Researcher: The target is a bacterial GIY-YIG domain-containing protein, or possibly one domain of it: MKKFYFYILRCKDSTLYCGSTNNTKNRIKRHNAGHGSIYVRAHGGGEMVYFESYPTLAEAMRREVEVKKWTRQKKENLIKAFKL

The starting binder is a nanobody, numbered sequentially rather than by an antibody scheme: QVQLVESGGGSVQAGGSLRLSCAASGNTDSLEAVGWFRQGPGKEREGVASINLILDRTYYTDSVKGRFTISQDNAKNTIYLQMNSLKPEDTAMYFCAGAEKYTGRVFLPETYDYWGRGTQVTVSS

Computed backbone of the complex, before any changes:
Amino acid sequence: MKKFYFYILRCKDSTLYCGSTNNTKNRIKRHNAGHGSIYVRAHGGGEMVYFESYPTLAEAMRREVEVKKWTRQKKENLIKAFKL
Amino acid sequence: QVQLVESGGGSVQAGGSLRLSCAASGNTDSLEAVGWFRQGPGKEREGVASINLILDRTYYTDSVKGRFTISQDNAKNTIYLQMNSLKPEDTAMYFCAGAEKYTGRVFLPETYDYWGRGTQVTVSS
């Protein structure tokens, strides 16, 4: 059973990056090696602080598009609730 | 389908240490969390420690904080529970459990899909 993920990275400068992937561990490695996205590289790499799993990549990407539009505070609230 | 096999249990004097291992096999990429649970004589099964495999974040019950450490070795598909400063009240059958979906309720047994058979830990005075 394949899983696809929507995720949020917190970059070293505290900025948030939203993405989607089929392999979170590989994606984190690529971001921190500077090969994942120009944005994450410019902000010094990051730590994944949130994820949601989906049965299809399209679902994960749809969530990514939705959350990207959110205010910083709404994203932070989502991350905070995830820890609980 | 995931199989979990615990090892490393045994008898130890109070103040001693043990390291439990949980070897995972099968479709291990489906797991988002692993937890350790224990059941002492005449007691209900209770959570001990849990790890979110995606975020590499660890959680502990108050009774084991500072003494126990959960960790993962992705190369070996193995989750460890390092138990230091053991006390007689730590005596229990210890179970490894795996969850395909992380829910944040890491110490509720019903949120885990796969269970090992357990390994006995006995701590004597």
């Amino acid at each position: 059973m394949k899983k696809f993920y929507f995720y949020i990275l917190r970059c070293k400068d505290s900025t948030l990056y939203c993405g989607s992937t089929n392999n979170t561990k590989n994606r984190i490695k690529r971001h921190n090696a500077g090969h994942g996205s120009i944005y994450v590289r410019a902000h010094g790499g990051g730590e994944m602080v949130y994820f949601e799993s989906y049965p299809t990549l399209a679902e994960a990407m749809r969530r990514e598009v939705e959350v990207k539009k959110w205010t910083r505070q709404k994203k932070e609230n989502l991350i905070k609730a995830f820890k609980l | 389908q995931v199989q979990l096999v615990e090892s490393g249990g045994g008898s130890v004097q109070a103040g001693g240490s043990l390291r439990l291992s949980c070897a995972a096999s099968g479709n291990t990429d489906s797991l988002e969390a692993v937890g350790w649970f224990r059941q002492g004589p005449g007691k209900e099964r209770e959570g001990v420690a849990s790890i979110n495999l995606i975020l590499d974040r660890t959680y502990y019950t108050d009774s084991v904080k500072g003494r126990f450490t959960i960790s993962q070795d992705n190369a070996k598909n193995t989750i460890y529970l390092q138990m230091n400063s053991l006390k007689p009240e730590d005596t229990a059958m210890y179970f490894c459990a795996g969850a395909e979906k992380y829910t944040g309720r890491v110490f509720l047994p019903e949120t885990y899909d796969y269970w090992g058979r357990g390994t006995q830990v006995t701590v004597s005075s």

Where does it sit?

Modeller: Mainly on the target's strands. Binder N52, I54 and L55 in CDR2 gather around target F51, with L55 also reaching M48, V49 and the helical F82. Binder E32 in CDR1 pairs with target K3, and binder Y102 in CDR3 rests against target F82. All structures and binding outcomes here are computed, not measured.

Researcher: After L53Y+R57D, does the binder hold the target more or less avidly?

Modeller: Less avidly, the prediction suggests. Both CDR2 residues start at the margin, L53 grazing target K25, and R57 grazing target E47, V49 and K83. The variant has no reliable placement, so neither substitution can be singled out.

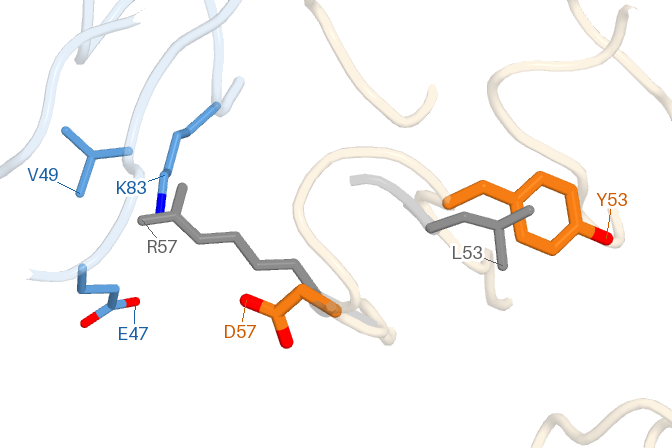
L53Y+R57D near target E47, V49 and K83, with old side chains gray, new ones orange and target residues blue. These views use one predicted model apiece and draw its polar contacts as dashes; the discussion ignores those that don't recur across predictions.

Researcher: Does L55I make the association less stable?

Modeller: No, predicted stability is about the same. Isoleucine keeps target M48 and trades V49, F51 and F82 for L84. A new salt bridge from binder D56 to target K25 may help compensate. The starting design remains the parent.

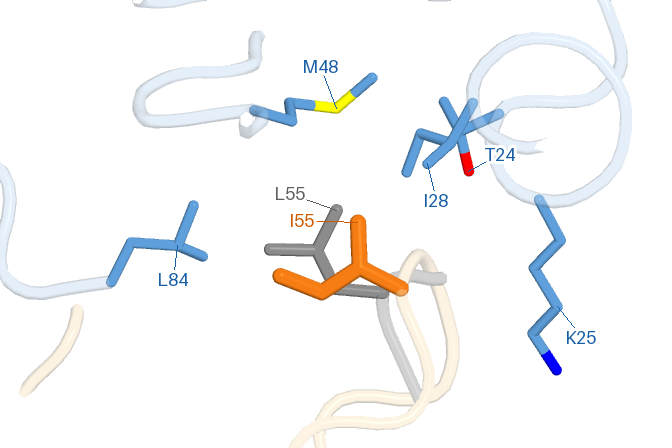
L55I, with the old binder laid onto the new pose, near target T24, K25, M48 and L84.

Researcher: Does E32F+K101H outperform the parent at binding?

Modeller: No, it is predicted to underperform. Binder E32 forms a salt bridge with target K3, hydrogen-bonds to S53 and lies against F51, while K101 in CDR3 only skims K3 and S53. Phenylalanine cannot make those polar links, but the new pose is uncertain and histidine may also contribute.

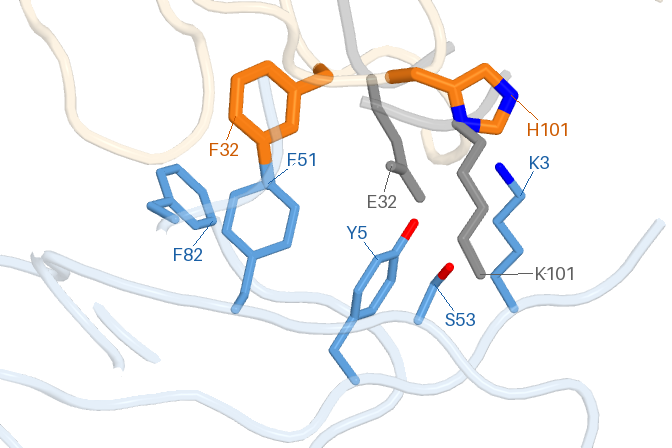
E32F+K101H near target K3, Y5, F51, S53 and F82.

Researcher: After E32S alone, is binding more or less avid?

Modeller: Less avid in the model, again without a dependable pose. Serine is polar but short and uncharged, which suggests that position 32 needs glutamate's reach and charge to engage target K3 and S53.

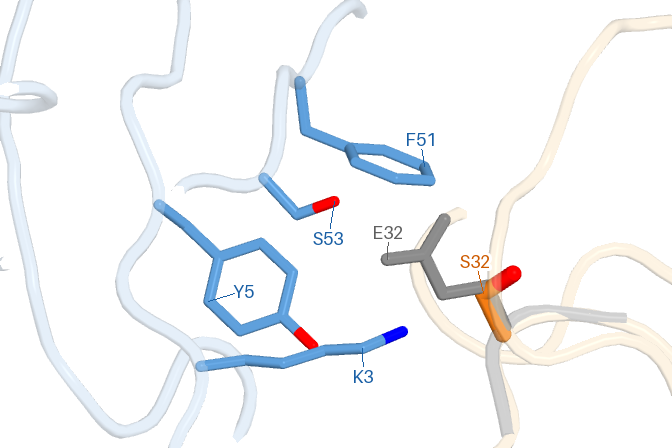
E32S, laid onto the parent's pose, near target K3, Y5, F51 and S53.

Researcher: Does I54P destabilize the association?

Modeller: No, computed stability hardly moves. Proline keeps isoleucine's contacts with target T24 and F51, adding Y5 and a backbone hydrogen bond to T24. A compact nonpolar ring seems tolerated, but the extra contacts bring no clear benefit, so the parent stays.

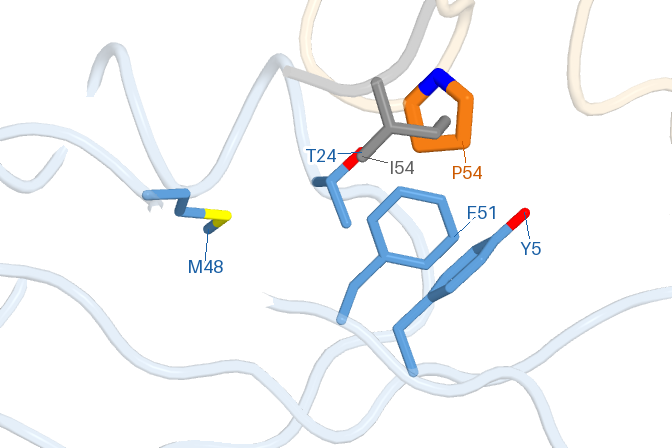
I54P near target Y5, T24, M48 and F51.

Researcher: Does I54L outperform the parent?

Modeller: Yes, it is predicted to, and it becomes the parent. Leucine keeps target F51 and exchanges T24 for Y5 and K25. Binder D29 gains a hydrogen bond to the target's K25 backbone, and framework Q72 gains one to target K29. Branching farther from the backbone may let leucine fit better between the target's strands and helix.

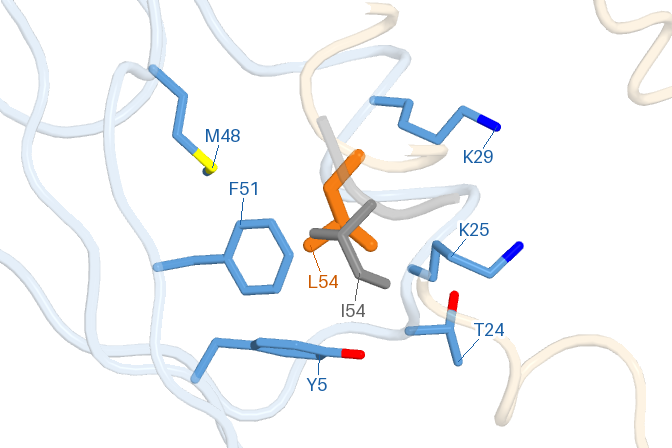
I54L near target Y5, T24, K25, K29, M48 and F51.

Researcher: After L54F, is binding more or less avid?

Modeller: Less avid, by prediction. Leucine nestles among target Y5, K25 and F51, whereas the phenylalanine variant cannot be placed with confidence. A broad, rigid ring may suit that space poorly.

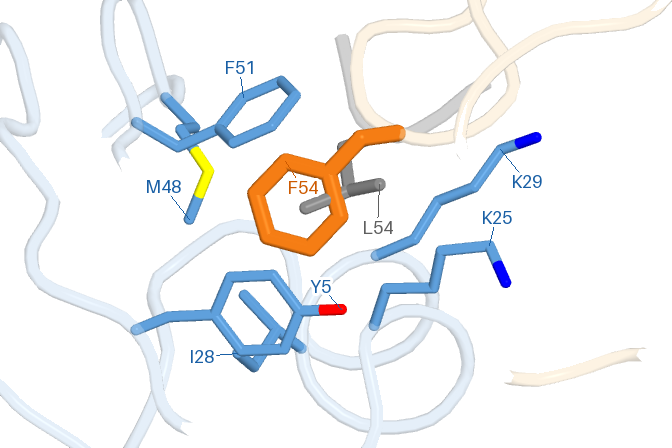
L54F near target Y5, K25, I28, K29, M48 and F51.

Researcher: Does L55I+G104V make the association less stable?

Modeller: Yes, far less stable in the prediction, with no trustworthy pose. Binder L55 normally covers the hydrophobic patch around target F51, and G104 in CDR3 brushes target F82, K83 and L84. L55I alone was neutral on the earlier parent, so valine is suspect, though never tested separately.

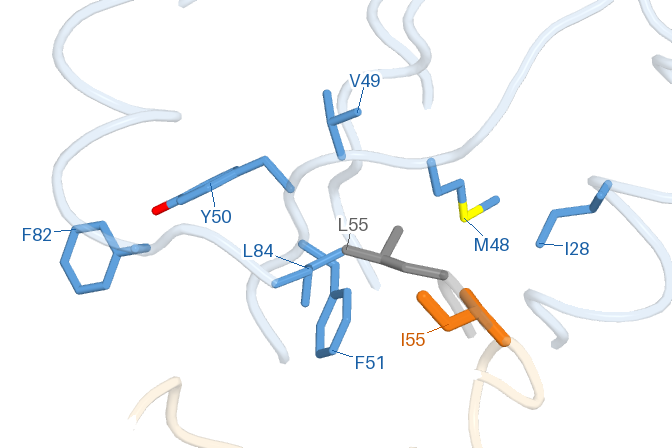
L55I, from L55I+G104V, near target M48, V49, F51, F82 and L84.

Researcher: Does L54W+R57D outperform the parent?

Modeller: No, it is expected to underperform. Tryptophan keeps leucine's partners and adds target M48, while aspartate replaces a like-charge encounter with target K83 by a salt bridge. However, binder D29 and Q72 lose their hydrogen bonds to the target helix. The bulky ring may disturb the fit, but the two effects cannot be separated.

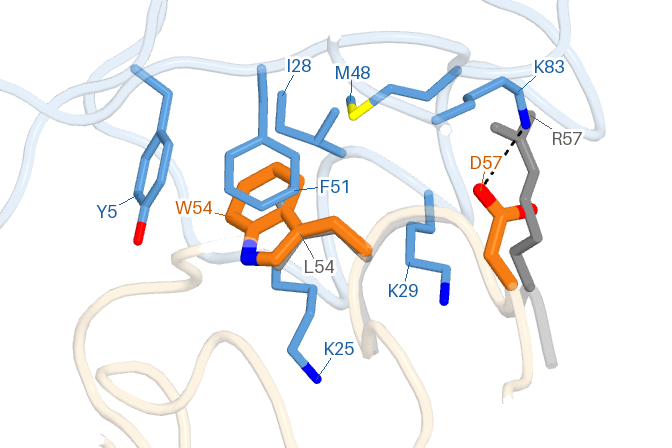
L54W+R57D near target Y5, K25, M48, F51 and K83.

Researcher: After L31E, is binding more or less avid?

Modeller: Apparently neither; predicted binding is unchanged. Leucine in CDR1 hardly meets target K25. With glutamate, the backbones of binder residues 31 and 28 hydrogen-bond to that lysine, but the new charge forms no salt bridge. The parent keeps L31.

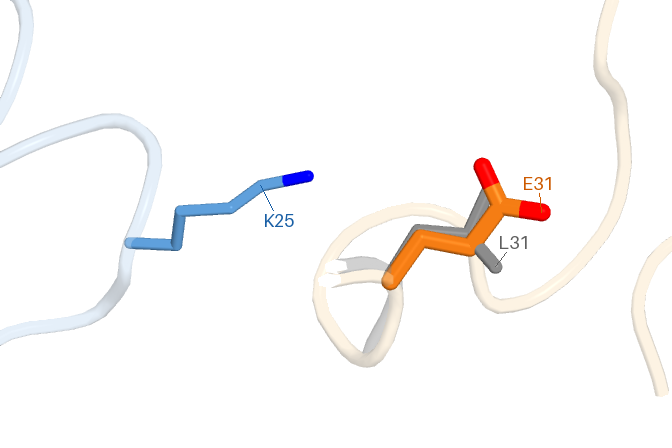
L31E beside target K25.

Researcher: Does Y59R+P109R make the association less stable?

Modeller: No, it is modelled as more stable, and both substitutions carry forward. Y59 in CDR2 has no lasting target contact, whereas arginine reaches target L84, lying against it and hydrogen-bonding to its backbone. Position 109 in CDR3 makes no consistent contact either way. The backbones of binder T28 and L31 also gain bonds to target K25, and that of L54 to target N32. Arginine 59 is the visible candidate, but an indirect effect of 109 remains possible.

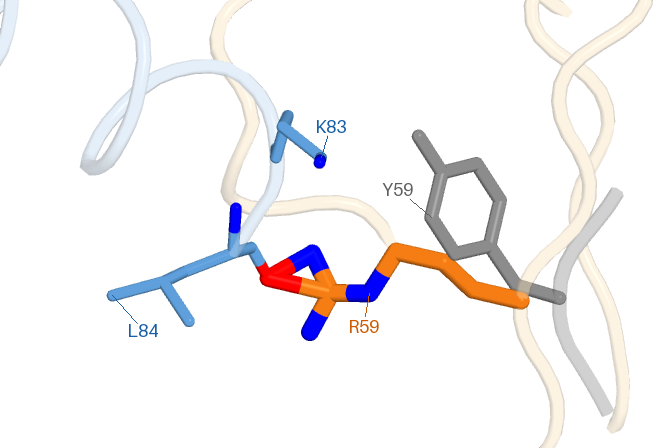
Y59R, from Y59R+P109R, near target K83 and L84.

Researcher: Does L53K outperform the parent?

Modeller: No, it is predicted to underperform badly. Binder L53 skirts target K25 and K29, and lysine still only brushes K25. Yet binder T28, D29 and L31 all lose their hydrogen bonds to target K25. Added positive charge beside two lysines plausibly unsettles this region, outweighing a new salt bridge from binder R57 to target E47.

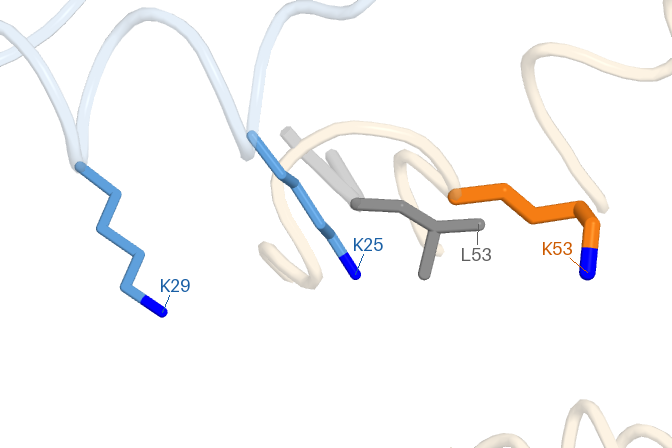
L53K near target K25 and K29.

Researcher: After L55N, is binding more or less avid?

Modeller: Less avid, the model indicates. Asparagine keeps target F51 and hydrogen-bonds to the M48 backbone, but gives up leucine's packing against M48, V49 and F82. Binder E32 also loses its bond to target S53. Since isoleucine was tolerated earlier, this patch probably prefers a nonpolar side chain.

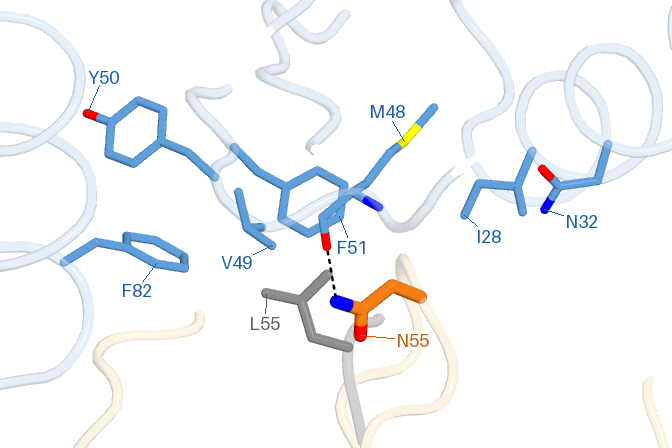
L55N near target M48, V49, F51 and F82.

Researcher: Does L54I make the association less stable?

Modeller: Yes, predicted stability falls. Isoleucine keeps target Y5 and F51 but returns to T24, giving up K25, I28 and the backbone bond to N32. Binder D29 also loses its bond to target K25. The two side chains are isomers, so shape is the likely difference.

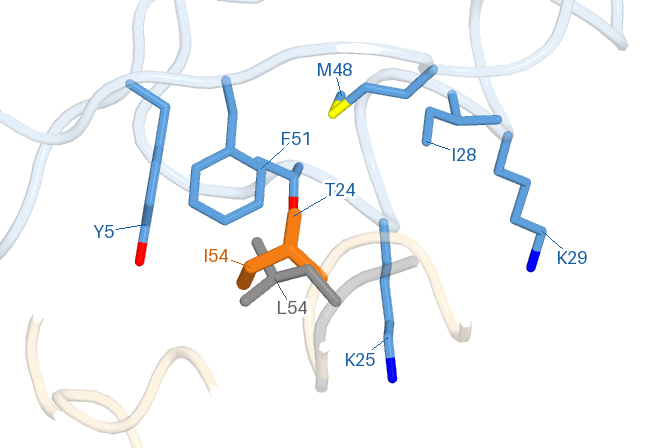
L54I near target Y5, T24, K25, I28 and F51.

Researcher: Does L31M outperform the parent?

Modeller: No, they are predicted to perform alike, and the parent stays. Both residues bond to target K25 through their backbone, which may explain why this position accepts such different side chains.

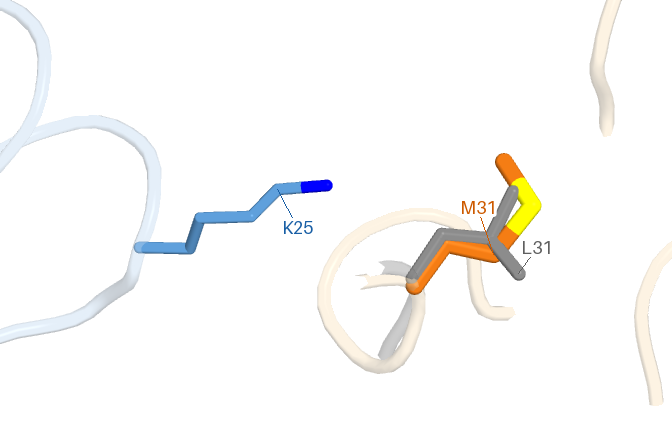
L31M beside target K25.

Researcher: After G104P, is binding more or less avid?

Modeller: More avid in the prediction, so proline is kept. Glycine only grazes target F82 and L84, while proline sits against both. Its ring supplies nonpolar surface and may steady CDR3. Given the poor result of the valine-containing design, geometry may matter as much as hydrophobicity.

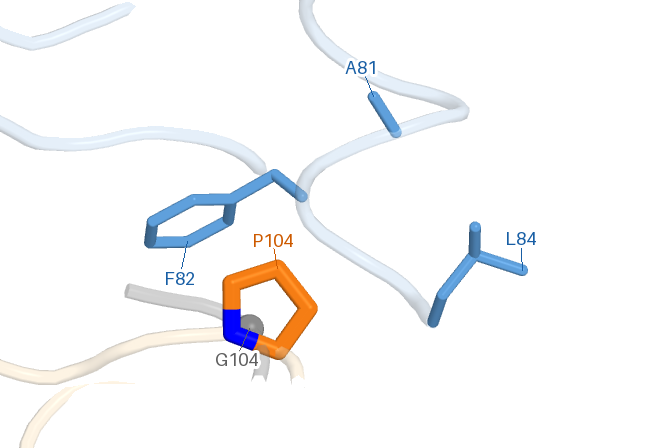
G104P near target A81, F82 and L84.

Researcher: Which design is best overall?

Modeller: I54L+Y59R+G104P+P109R is predicted to bind far better than the start, with moderate confidence in its interface: QVQLVESGGGSVQAGGSLRLSCAASGNTDSLEAVGWFRQGPGKEREGVASINLLLDRTRYTDSVKGRFTISQDNAKNTIYLQMNSLKPEDTAMYFCAGAEKYTPRVFLRETYDYWGRGTQVTVSS

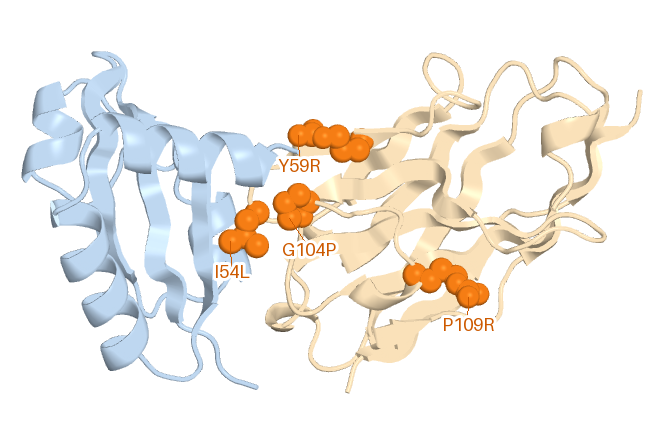
The final complex, with the target pale blue, the binder pale orange and side chains that differ from the start as orange spheres.

Researcher: What does this target want from a binder?

Modeller: The predictions favor nonpolar side chains of the right shape, flanked by polar contacts. On the binder, that means leucine at 54 against target Y5, K25 and F51, an aliphatic residue at 55 over target M48, V49, F51 and F82, and proline at 104 against target F82 and L84. Binder Y102, never varied, adds aromatic packing on target F51 and F82.

They also favor glutamate at binder 32 for target K3 and S53, and CDR1 backbone bonds to target K25, with latitude in the side chain at 31. Arginines at binder 59 and 109 are supported only as a pair, and neither shows a steady contact in the final complex. On the binder, the predictions argue against aromatic rings or isoleucine at 54, asparagine at 55, loss of the acid at 32, and a positive charge at 53 beside the target's lysines.